Scientist: The target is an SXP/RAL-2 family protein from Steinernema, with an Ani s 5-like cation-binding domain. The site is a mostly helical surface, and our binder is a 63-residue minibinder.

Target sequence: MRSLFLFAVFAFLGVSAQQQYFDDNYIHDLQNLVDYPTKMKLKGLKDNRYIPRAQKKQEFEQILNSQPQQVKDAFNQKMAYENIKRQQKQANLQQRMQWMPPAVADAYKQMDQAKNDMSLSDMEYGAKKRQFWGGLSYMDRRQFG

Starting binder: GGSSRRSRSARRQAREFLAELQKAMAEFRRQIESSPDPQIVRFLRPILEYLARQEKILLRQLA

Structure prediction before any mutation:
């Protein structure tokens, strides 16, 4: 029986998986549901690597909230699905970290902390990721990257 | 399937997972069928089709 991976027990589209998660995939997905002027506004927001991601999220939410209800419903339903997939990937990573070298597991923890620090811009988050991976041996980066 | 404690727990978990999968599929289907907007249908239908393939696999495993 191989039922454990994709379909997380908590799945639920009836339960908005929310927390503070946000990334550029959210912006990309909304671009597929909106008119061209709004799509270009979203592109400009997505391409801005210099503002804090909390601000990027806030501006994204303002655009989303201005959309017709059926657009918001479709977007939120896809995001609930994507959040389940992300939670499964996170759970899998946490389990695999038990078998990683301590330095690799530590790098993943630090990257996760930086990812959740929404005061960082995309540029700053990218720099922190490079810093944490750059501290690992080549073999560790290749095997676990 | 197996009748060990682990095997029975895995089957129960798989059935619960199937139920949640089918609930998700129903929500995607409802929005697709109620929406006149082709952009929304194009946005959601690929997900429904993927979930349907996963349901098929899971149903075979539980049969």
């Amino acid at each position: 029986m191989r039922s454990l991976f994709l379909f997380a027990v908590f799945a639920f589209l009836g339960v908005s998986a929310q927390q503070q998660y946000f990334d550029d995939n959210y912006i990309h997905d909304l671009q597929n549901l909106v008119d061209y002027p709004t799509k270009m506004k979203l592109k400009g927001l997505k391409d801005n690597r210099y503002i804090p991601r909390a601000q990027k999220k806030q501006e994204f939410e303002q655009i989303l909230n201005s959309q017709p209800q059926q657009v918001k419903d479709a977007f939120n339903q896809k995001m609930a699905y994507e959040n389940i997939k992300r939670q499964q990937k996170q759970a899998n990573l946490q389990q695999r970290m038990q078998w990683m070298p301590p330095a690799v597991a530590d790098a993943y923890k630090q990257m996760d902390q930086a990812k959740n620090d929404m005061s960082l811009s995309d540029m700053e988050y990218g720099a922190k990721k490079r810093q944490f991976w750059g501290g690992l041996s080549y073999m560790d980066r290749r095997q676990f990257g | 399937g197996g009748s060990s404690r682990r095997s029975r727990s895995a089957r129960r978990q798989a059935r619960e997972f199937l139920a949640e999968l089918q609930k998700a599929m129903a929500e995607f289907r409802r929005q697709i069928e109620s929406s006149p907007d082709p952009q929304i249908v194009r946005f959601l239908r690929p997900i429904l089709e993927y979930l349907a393939r996963q349901e098929k696999i899971l149903l075979r495993q539980l049969a």

How do they meet?

Colleague: The structures are predictions, and every change in binding is a computer model's judgment of them, not a measurement. At the start, the binder's first and second helices lie mainly against the target stretch from Gln70 to Tyr81, with binder Phe43 also reaching target Asp29 and Leu33.

Scientist: What does alanine 24 to leucine do, in the binder's first helix?

Colleague: The modelled interface improves greatly, making this the best design so far. Alanine only grazes target Leu13 and Gln77, whereas leucine lightly touches Gln77, Tyr81 and Ile84. The longer nonpolar side chain probably fills space beside the target helix, though the contacts are modest for such a gain.

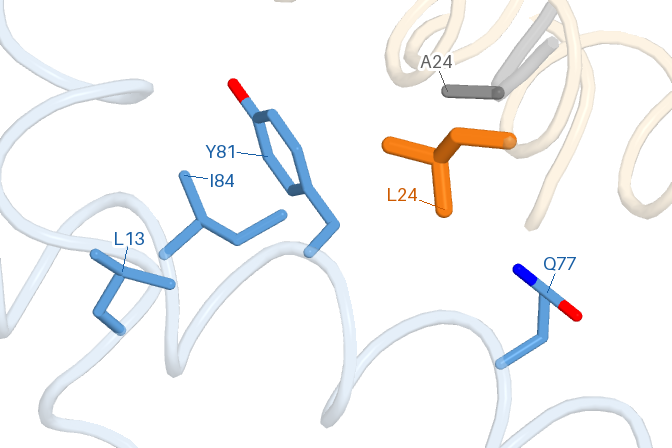
Alanine 24 to leucine, with the old side chain gray, the new one orange, and target Leu13, Gln77, Tyr81 and Ile84 blue. In every panel, a dashed line is a polar contact in that particular model; the text follows the consensus of the predictions, so the two can differ.

Scientist: Building on that, what about phenylalanine 28 to proline in the first helix, with isoleucine 40 to leucine in the second?

Colleague: That candidate scores far below the best design so far. Phe28 had rested against target Gln77 and Tyr81, and Ile40 against Gln70 and Ala74, but now the binder cannot be placed reliably. Proline may disrupt the helix, although either mutation could contribute.

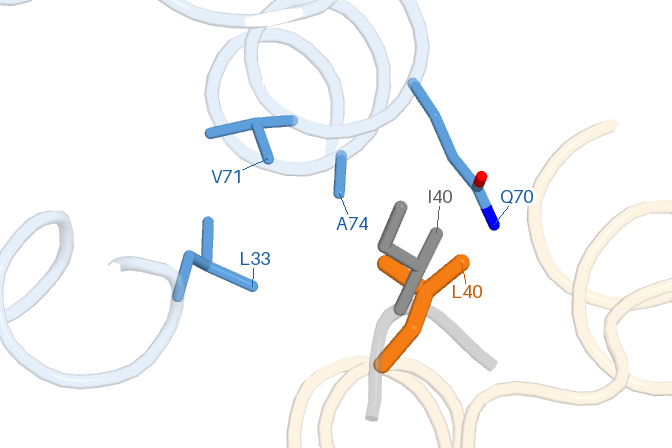
Isoleucine 40 to leucine, with target Leu33, Gln70, Val71 and Ala74.

Scientist: And phenylalanine 28 to histidine, with tyrosine 50 to phenylalanine in the second helix?

Colleague: The predicted effect is strongly negative, with no dependable arrangement to inspect. Both original rings contact target Tyr81. Histidine makes one position more polar and phenylalanine removes the other's hydroxyl, but their effects cannot be separated.

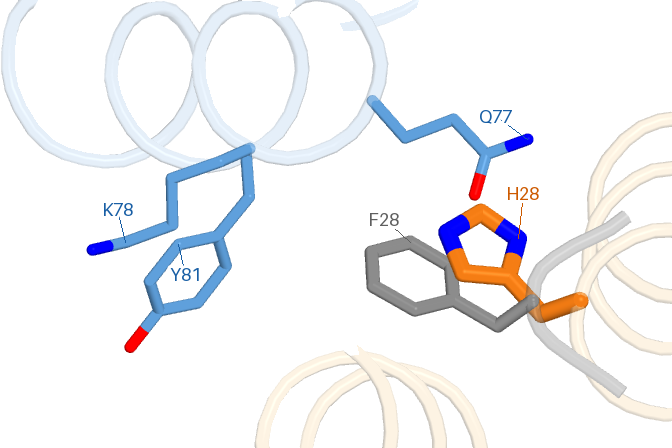
Phenylalanine 28 to histidine, with target Gln77, Lys78 and Tyr81.

Scientist: How does leucine 51 to serine fare, in the second helix?

Colleague: It is inferior by the score. Leucine sits against target Tyr81, which the small, polar serine hardly reaches. The binder shifts, and its Phe28 loses that ring too. Lost nonpolar cover on Tyr81 plausibly outweighs the contacts gained elsewhere.

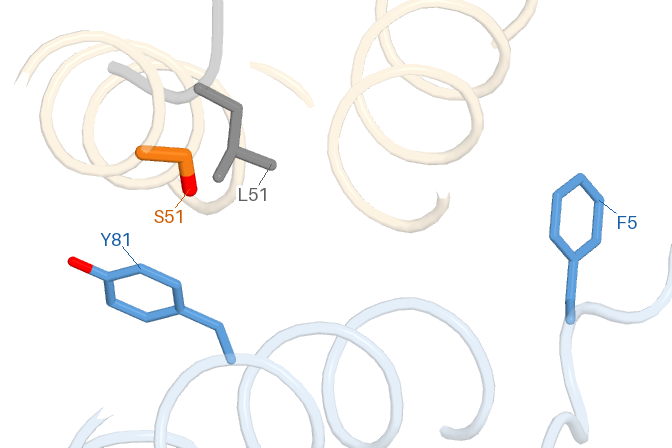
Leucine 51 to serine, with target Phe5 and Tyr81.

Scientist: What about tyrosine 50 to methionine plus glutamine 54 to leucine, a turn further along?

Colleague: The modelled interface deteriorates sharply, and the binder's placement becomes uncertain. Tyr50 had leaned on target Tyr81, while Gln54 had no lasting partner. Losing the contact between aromatic rings may matter, but that mutation is not isolated.

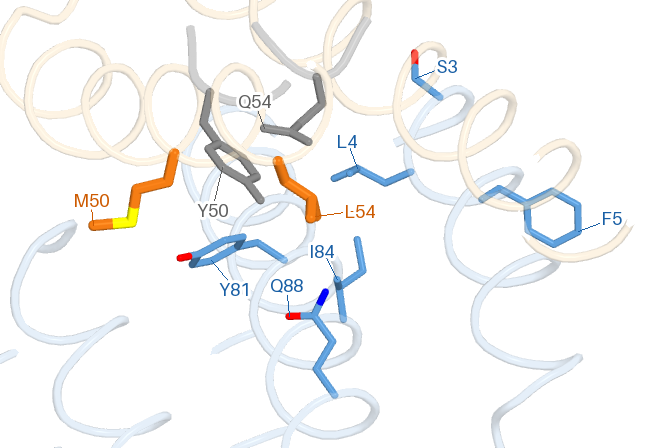
Tyrosine 50 to methionine and glutamine 54 to leucine, with target residues including Tyr81, Ile84 and Gln88.

Scientist: What about phenylalanine 28 to valine plus glutamine 39 to arginine, early in the second helix?

Colleague: This candidate scores above the best design so far and replaces it. Valine keeps contact with target Gln77 but gives up Tyr81. Gln39 had hydrogen-bonded to the target backbone at Asn32 and Leu33, and the longer arginine bonds instead to the backbone of Val34, in a loop. The binder shifts, settling Leu24 against target Gln77 and Ala80. That seating may help, though neither mutation can take sole credit.

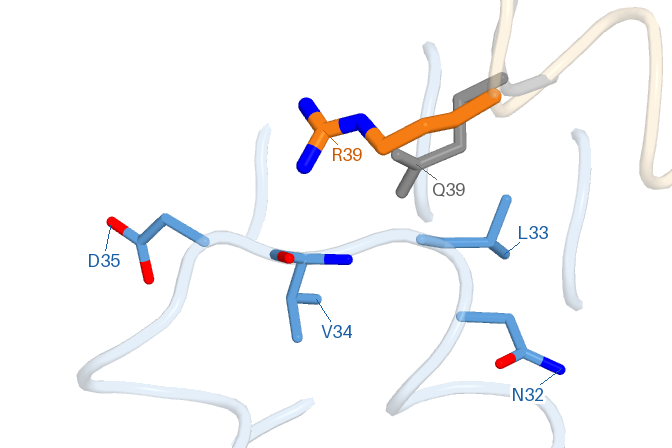
Glutamine 39 to arginine, with target Asn32, Leu33, Val34 and Asp35.

Scientist: From there, what do glutamine 31 to aspartate in the first helix and isoleucine 47 to glutamine in the second do?

Colleague: Together they are far inferior by the score, and no trustworthy complex emerges. Gln31 had hydrogen-bonded to target Gln77 and the Gln70 backbone, while Ile47 lay against Lys78 and Tyr81. Aspartate lacks glutamine's reach and hydrogen-bond donor, and glutamine at 47 puts a polar group into nonpolar packing. Either could be costly.

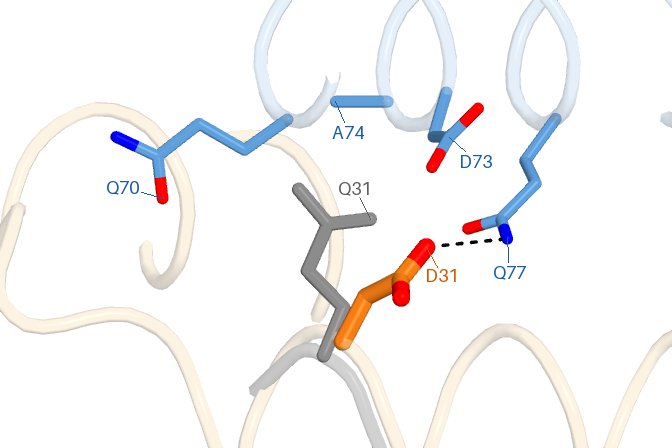
Glutamine 31 to aspartate, with target Gln70, Asp73, Ala74 and Gln77.

Scientist: How about alanine 14 to valine, in the first helix?

Colleague: The score is essentially unchanged, so alanine stays. It has no regular target contact, and valine merely brushes target Val9, suggesting a peripheral position.

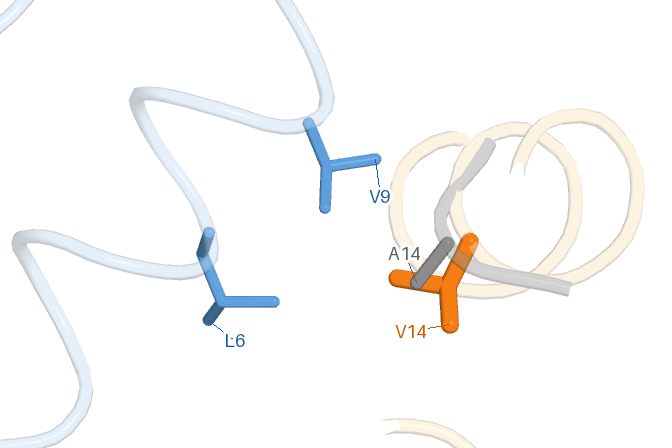
Alanine 14 to valine, with target Leu6 and Val9.

Scientist: And glutamine 54 to arginine with isoleucine 57 to arginine, late in the second helix?

Colleague: The predicted effect is neutral, and neither is kept. The binder shifts, and Arg54 turns a faint contact with target Gln88 into close packing and a hydrogen bond. Position 57 stays unengaged. Competition from water may leave that new bond worth little.

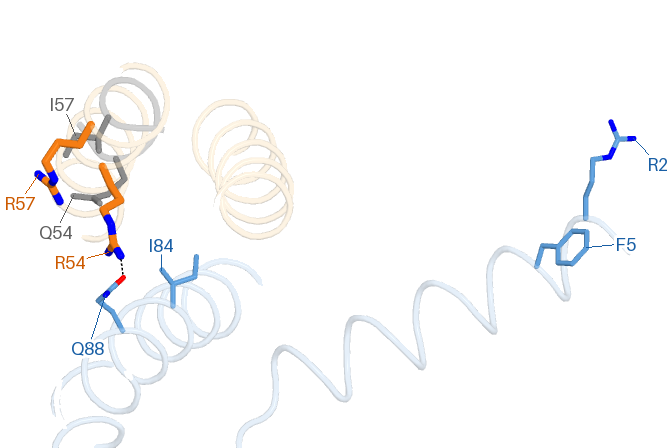
Glutamine 54 to arginine and isoleucine 57 to arginine, with target Arg2, Phe5, Ile84 and Gln88.

Scientist: What happens with leucine 24 to arginine?

Colleague: The modelled interface deteriorates. Leucine nestles among target Gln77, Ala80 and Tyr81, while arginine only skims Gln77 and Ala80. Binder Gln31 also loses its bond to the target backbone. Alongside the alanine result, this suggests the patch favors nonpolar bulk over length alone.

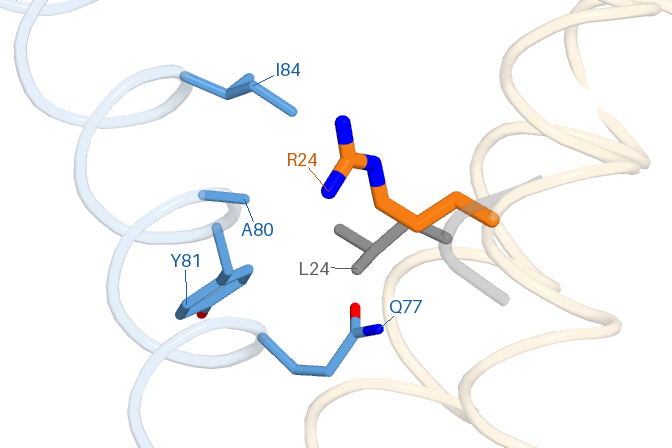
Leucine 24 to arginine, with target Gln77, Ala80, Tyr81 and Ile84.

Scientist: And isoleucine 47 to lysine?

Colleague: It scores far below the best design so far. Lysine retains isoleucine's contacts with target Lys78 and Tyr81, but brings its positive charge close to that of Lys78. Repulsion is a likely cause, since isoleucine can lie along a lysine's carbon chain without that penalty.

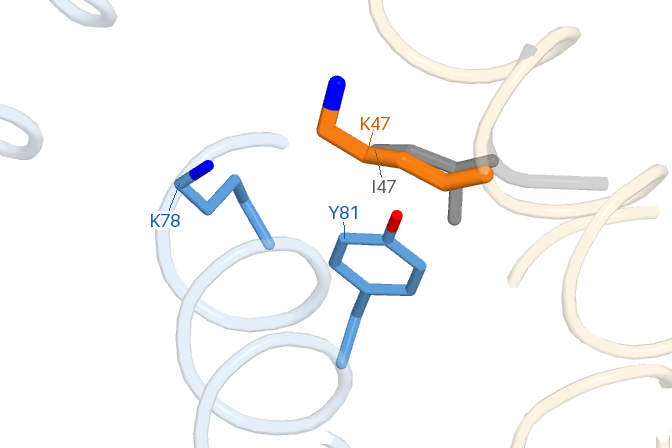
Isoleucine 47 to lysine, with target Lys78 and Tyr81.

Scientist: What does leucine 44 to glutamate do, in the second helix?

Colleague: The candidate scores about level, so leucine remains. Both side chains contact target Ala74, although with glutamate, binder Gln31 loses its Ala74 contact and its hydrogen bond to Gln77. Perhaps glutamate's carbon stem substitutes for leucine while its charge stays in water.

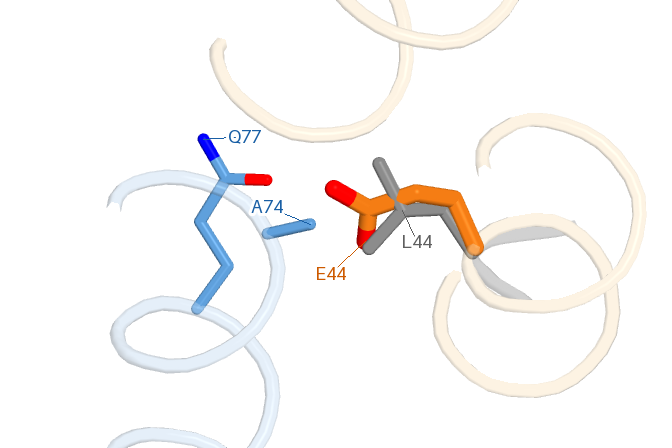
Leucine 44 to glutamate, with target Ala74 and Gln77.

Scientist: How does leucine 51 to isoleucine compare?

Colleague: The predicted effect is negative. Leucine now touches target Tyr81 and Ile84 lightly, and isoleucine maintains neither contact. They are equal in size and both nonpolar, so the position of the branch seems to matter.

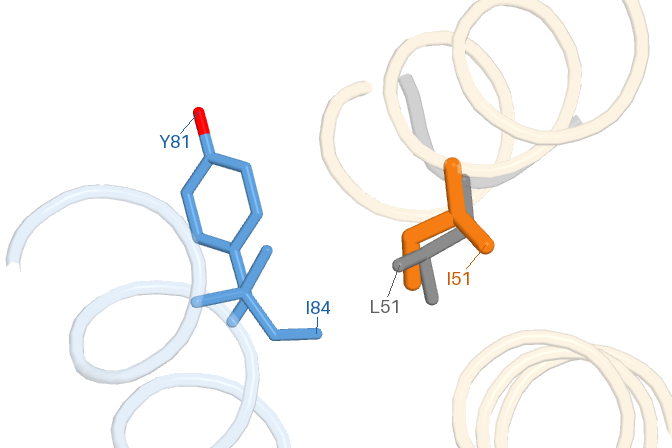
Leucine 51 to isoleucine, with target Tyr81 and Ile84.

Scientist: And leucine 51 to valine?

Colleague: That is also inferior by the score. Valine grazes target Tyr81 but misses Ile84, and binder Gln31 changes hydrogen-bond partners. Taken with serine and isoleucine, it suggests that leucine fits by carrying its nonpolar bulk further from the backbone.

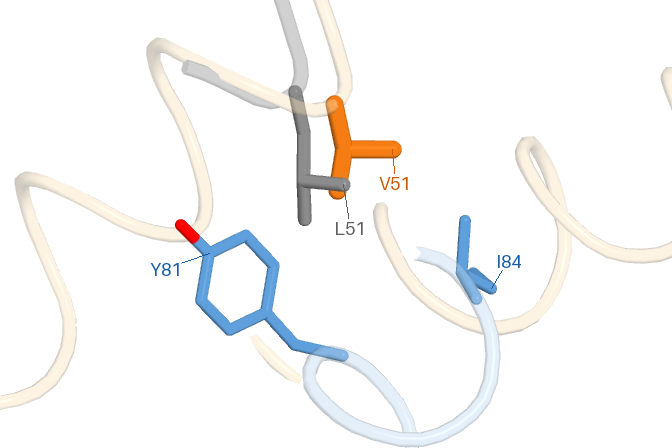
Leucine 51 to valine, with target Tyr81 and Ile84.

Scientist: What about phenylalanine 17 to glutamate in the first helix, with tyrosine 50 to phenylalanine?

Colleague: The modelled interface deteriorates greatly. Position 17 leaves target Ile84 for Phe5 and Leu6, oily neighbors for a charge. Phe50 keeps target Tyr81 but loses tyrosine's contact with Lys85 and, lacking the hydroxyl, its hydrogen bond to Gln88. The binder also shifts, losing its Gln31 hydrogen bonds. Both mutations are plausible causes.

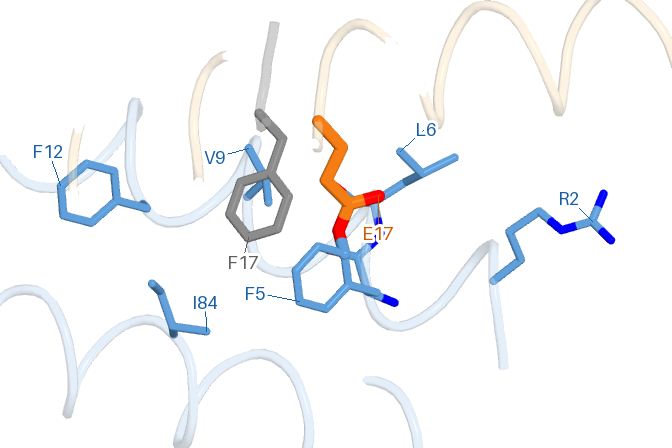
Phenylalanine 17 to glutamate, with target residues including Phe5, Leu6, Val9 and Ile84.

Scientist: What comes of leucine 44 to phenylalanine?

Colleague: The predicted effect is large and negative. Leucine had rested on target Ala74, and with phenylalanine the binder finds no reliable position. Since flexible glutamate is tolerated here, I suspect the rigid ring is too bulky for the gap.

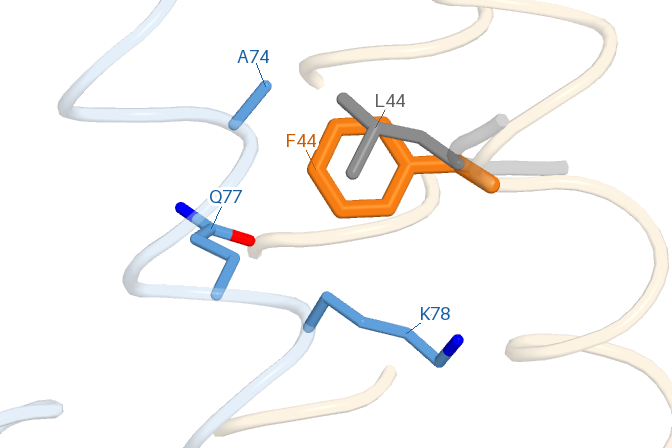
Leucine 44 to phenylalanine, with target Ala74, Gln77 and Lys78.

Scientist: And arginine 39 to glutamine, its starting identity, with isoleucine 47 to leucine?

Colleague: This candidate scores far below the best design so far. Gln39 bonds to the target backbone at Asn32 and Leu33 as well as arginine's partner Val34, and Leu47 still meets Lys78 and Tyr81. The binder shifts and its Tyr50 loses target Lys85, but the contacts do not explain so large a drop.

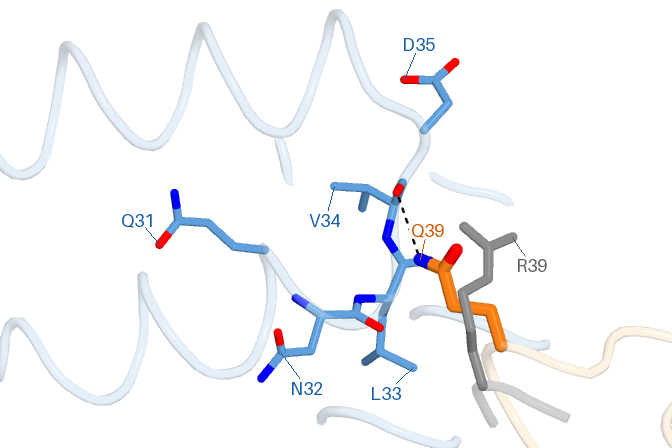
Arginine 39 to glutamine, with target residues including Asn32, Leu33 and Val34.

Scientist: How does isoleucine 57 to tyrosine fare?

Colleague: It is comparable by the score and is not carried forward. Isoleucine has no consistent partner, while the larger tyrosine reaches target Leu6. That contact lies outside the main site and apparently adds little.

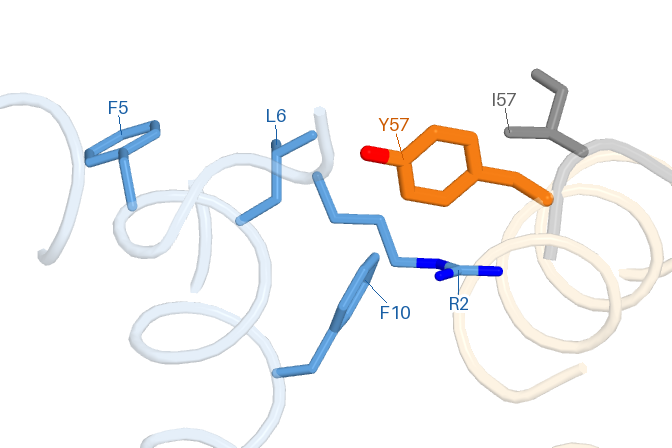
Isoleucine 57 to tyrosine, with target Arg2, Phe5, Leu6 and Phe10.

Scientist: What about phenylalanine 17 to leucine with glutamate 27 to lysine, both in the first helix?

Colleague: The predicted effect is positive, and both are kept. Phe17 had lain against target Ile84, whereas leucine only brushes Ile84 and Gln88, and binder Glu20 now settles onto Ile84. Position 27 just grazes target Gln77 with either charge. These small changes neither clearly explain the gain nor show which mutation supplies it.

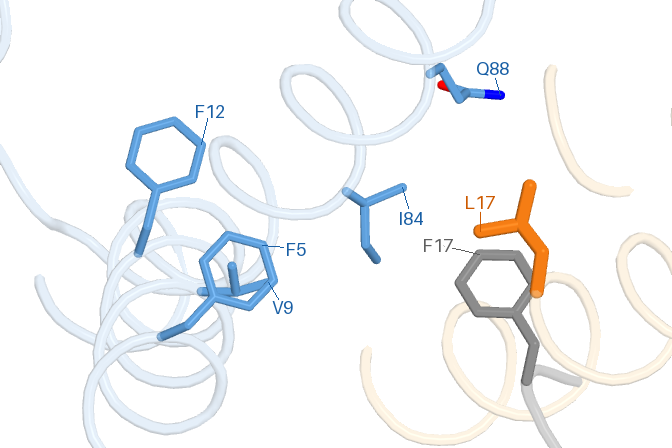
Phenylalanine 17 to leucine, with target Phe5, Val9, Phe12, Ile84 and Gln88.

Scientist: Which design is best overall?

Colleague: That last candidate, carrying Leu17, Leu24, Lys27, Val28 and Arg39. It scores far above the start, and its interface is predicted with confidence.

Final binder: GGSSRRSRSARRQARELLAELQKLMAKVRRQIESSPDPRIVRFLRPILEYLARQEKILLRQLA

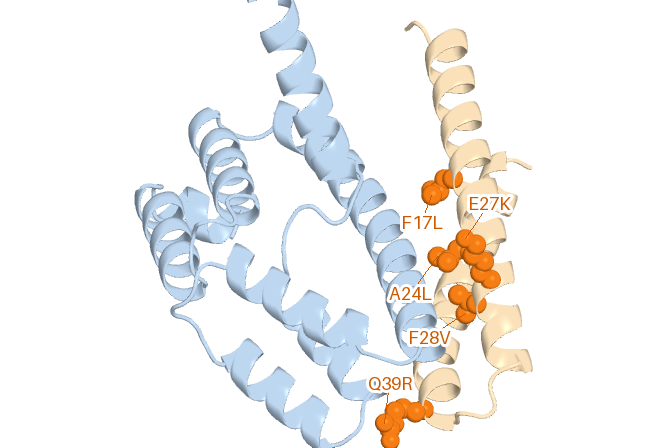
The whole final complex, with the target pale blue, the binder pale orange and the side chains that differ from the start as orange spheres.

Scientist: So what does this target want from a binder?

Colleague: The predictions favor well-fitted nonpolar side chains around target Tyr81. The clearest cases are leucine at binder positions 24 and 51, and uncharged isoleucine at 47, beside target Lys78. Binder Tyr50 also meets Tyr81, and every candidate replacing it scores far lower, though each has another mutation too. Further along, binder Ile40 meets target Gln70, Leu44 covers Ala74, and the aromatic Phe43, never varied, spans Asp29, Leu33, Ala74 and Lys78.

Around that core, the favored design uses long polar side chains to bond to the target backbone, Gln31 reaching Gln70 and Arg39 reaching Val34. Its compact Val28 rests against target Gln77, and its Glu20 against Ile84. None of these has its contribution isolated.

The predictions argue against positive charge at 24 or 47, a bulky ring at 44, and side chains at 51 that are short or branch next to the backbone. Proline within the first helix is also suspect. Extra peripheral contacts from positions 14, 54 and 57 bring no clear computed benefit, so predicted binding appears to depend most on the fit along the target helix from Ala74 to Ile84.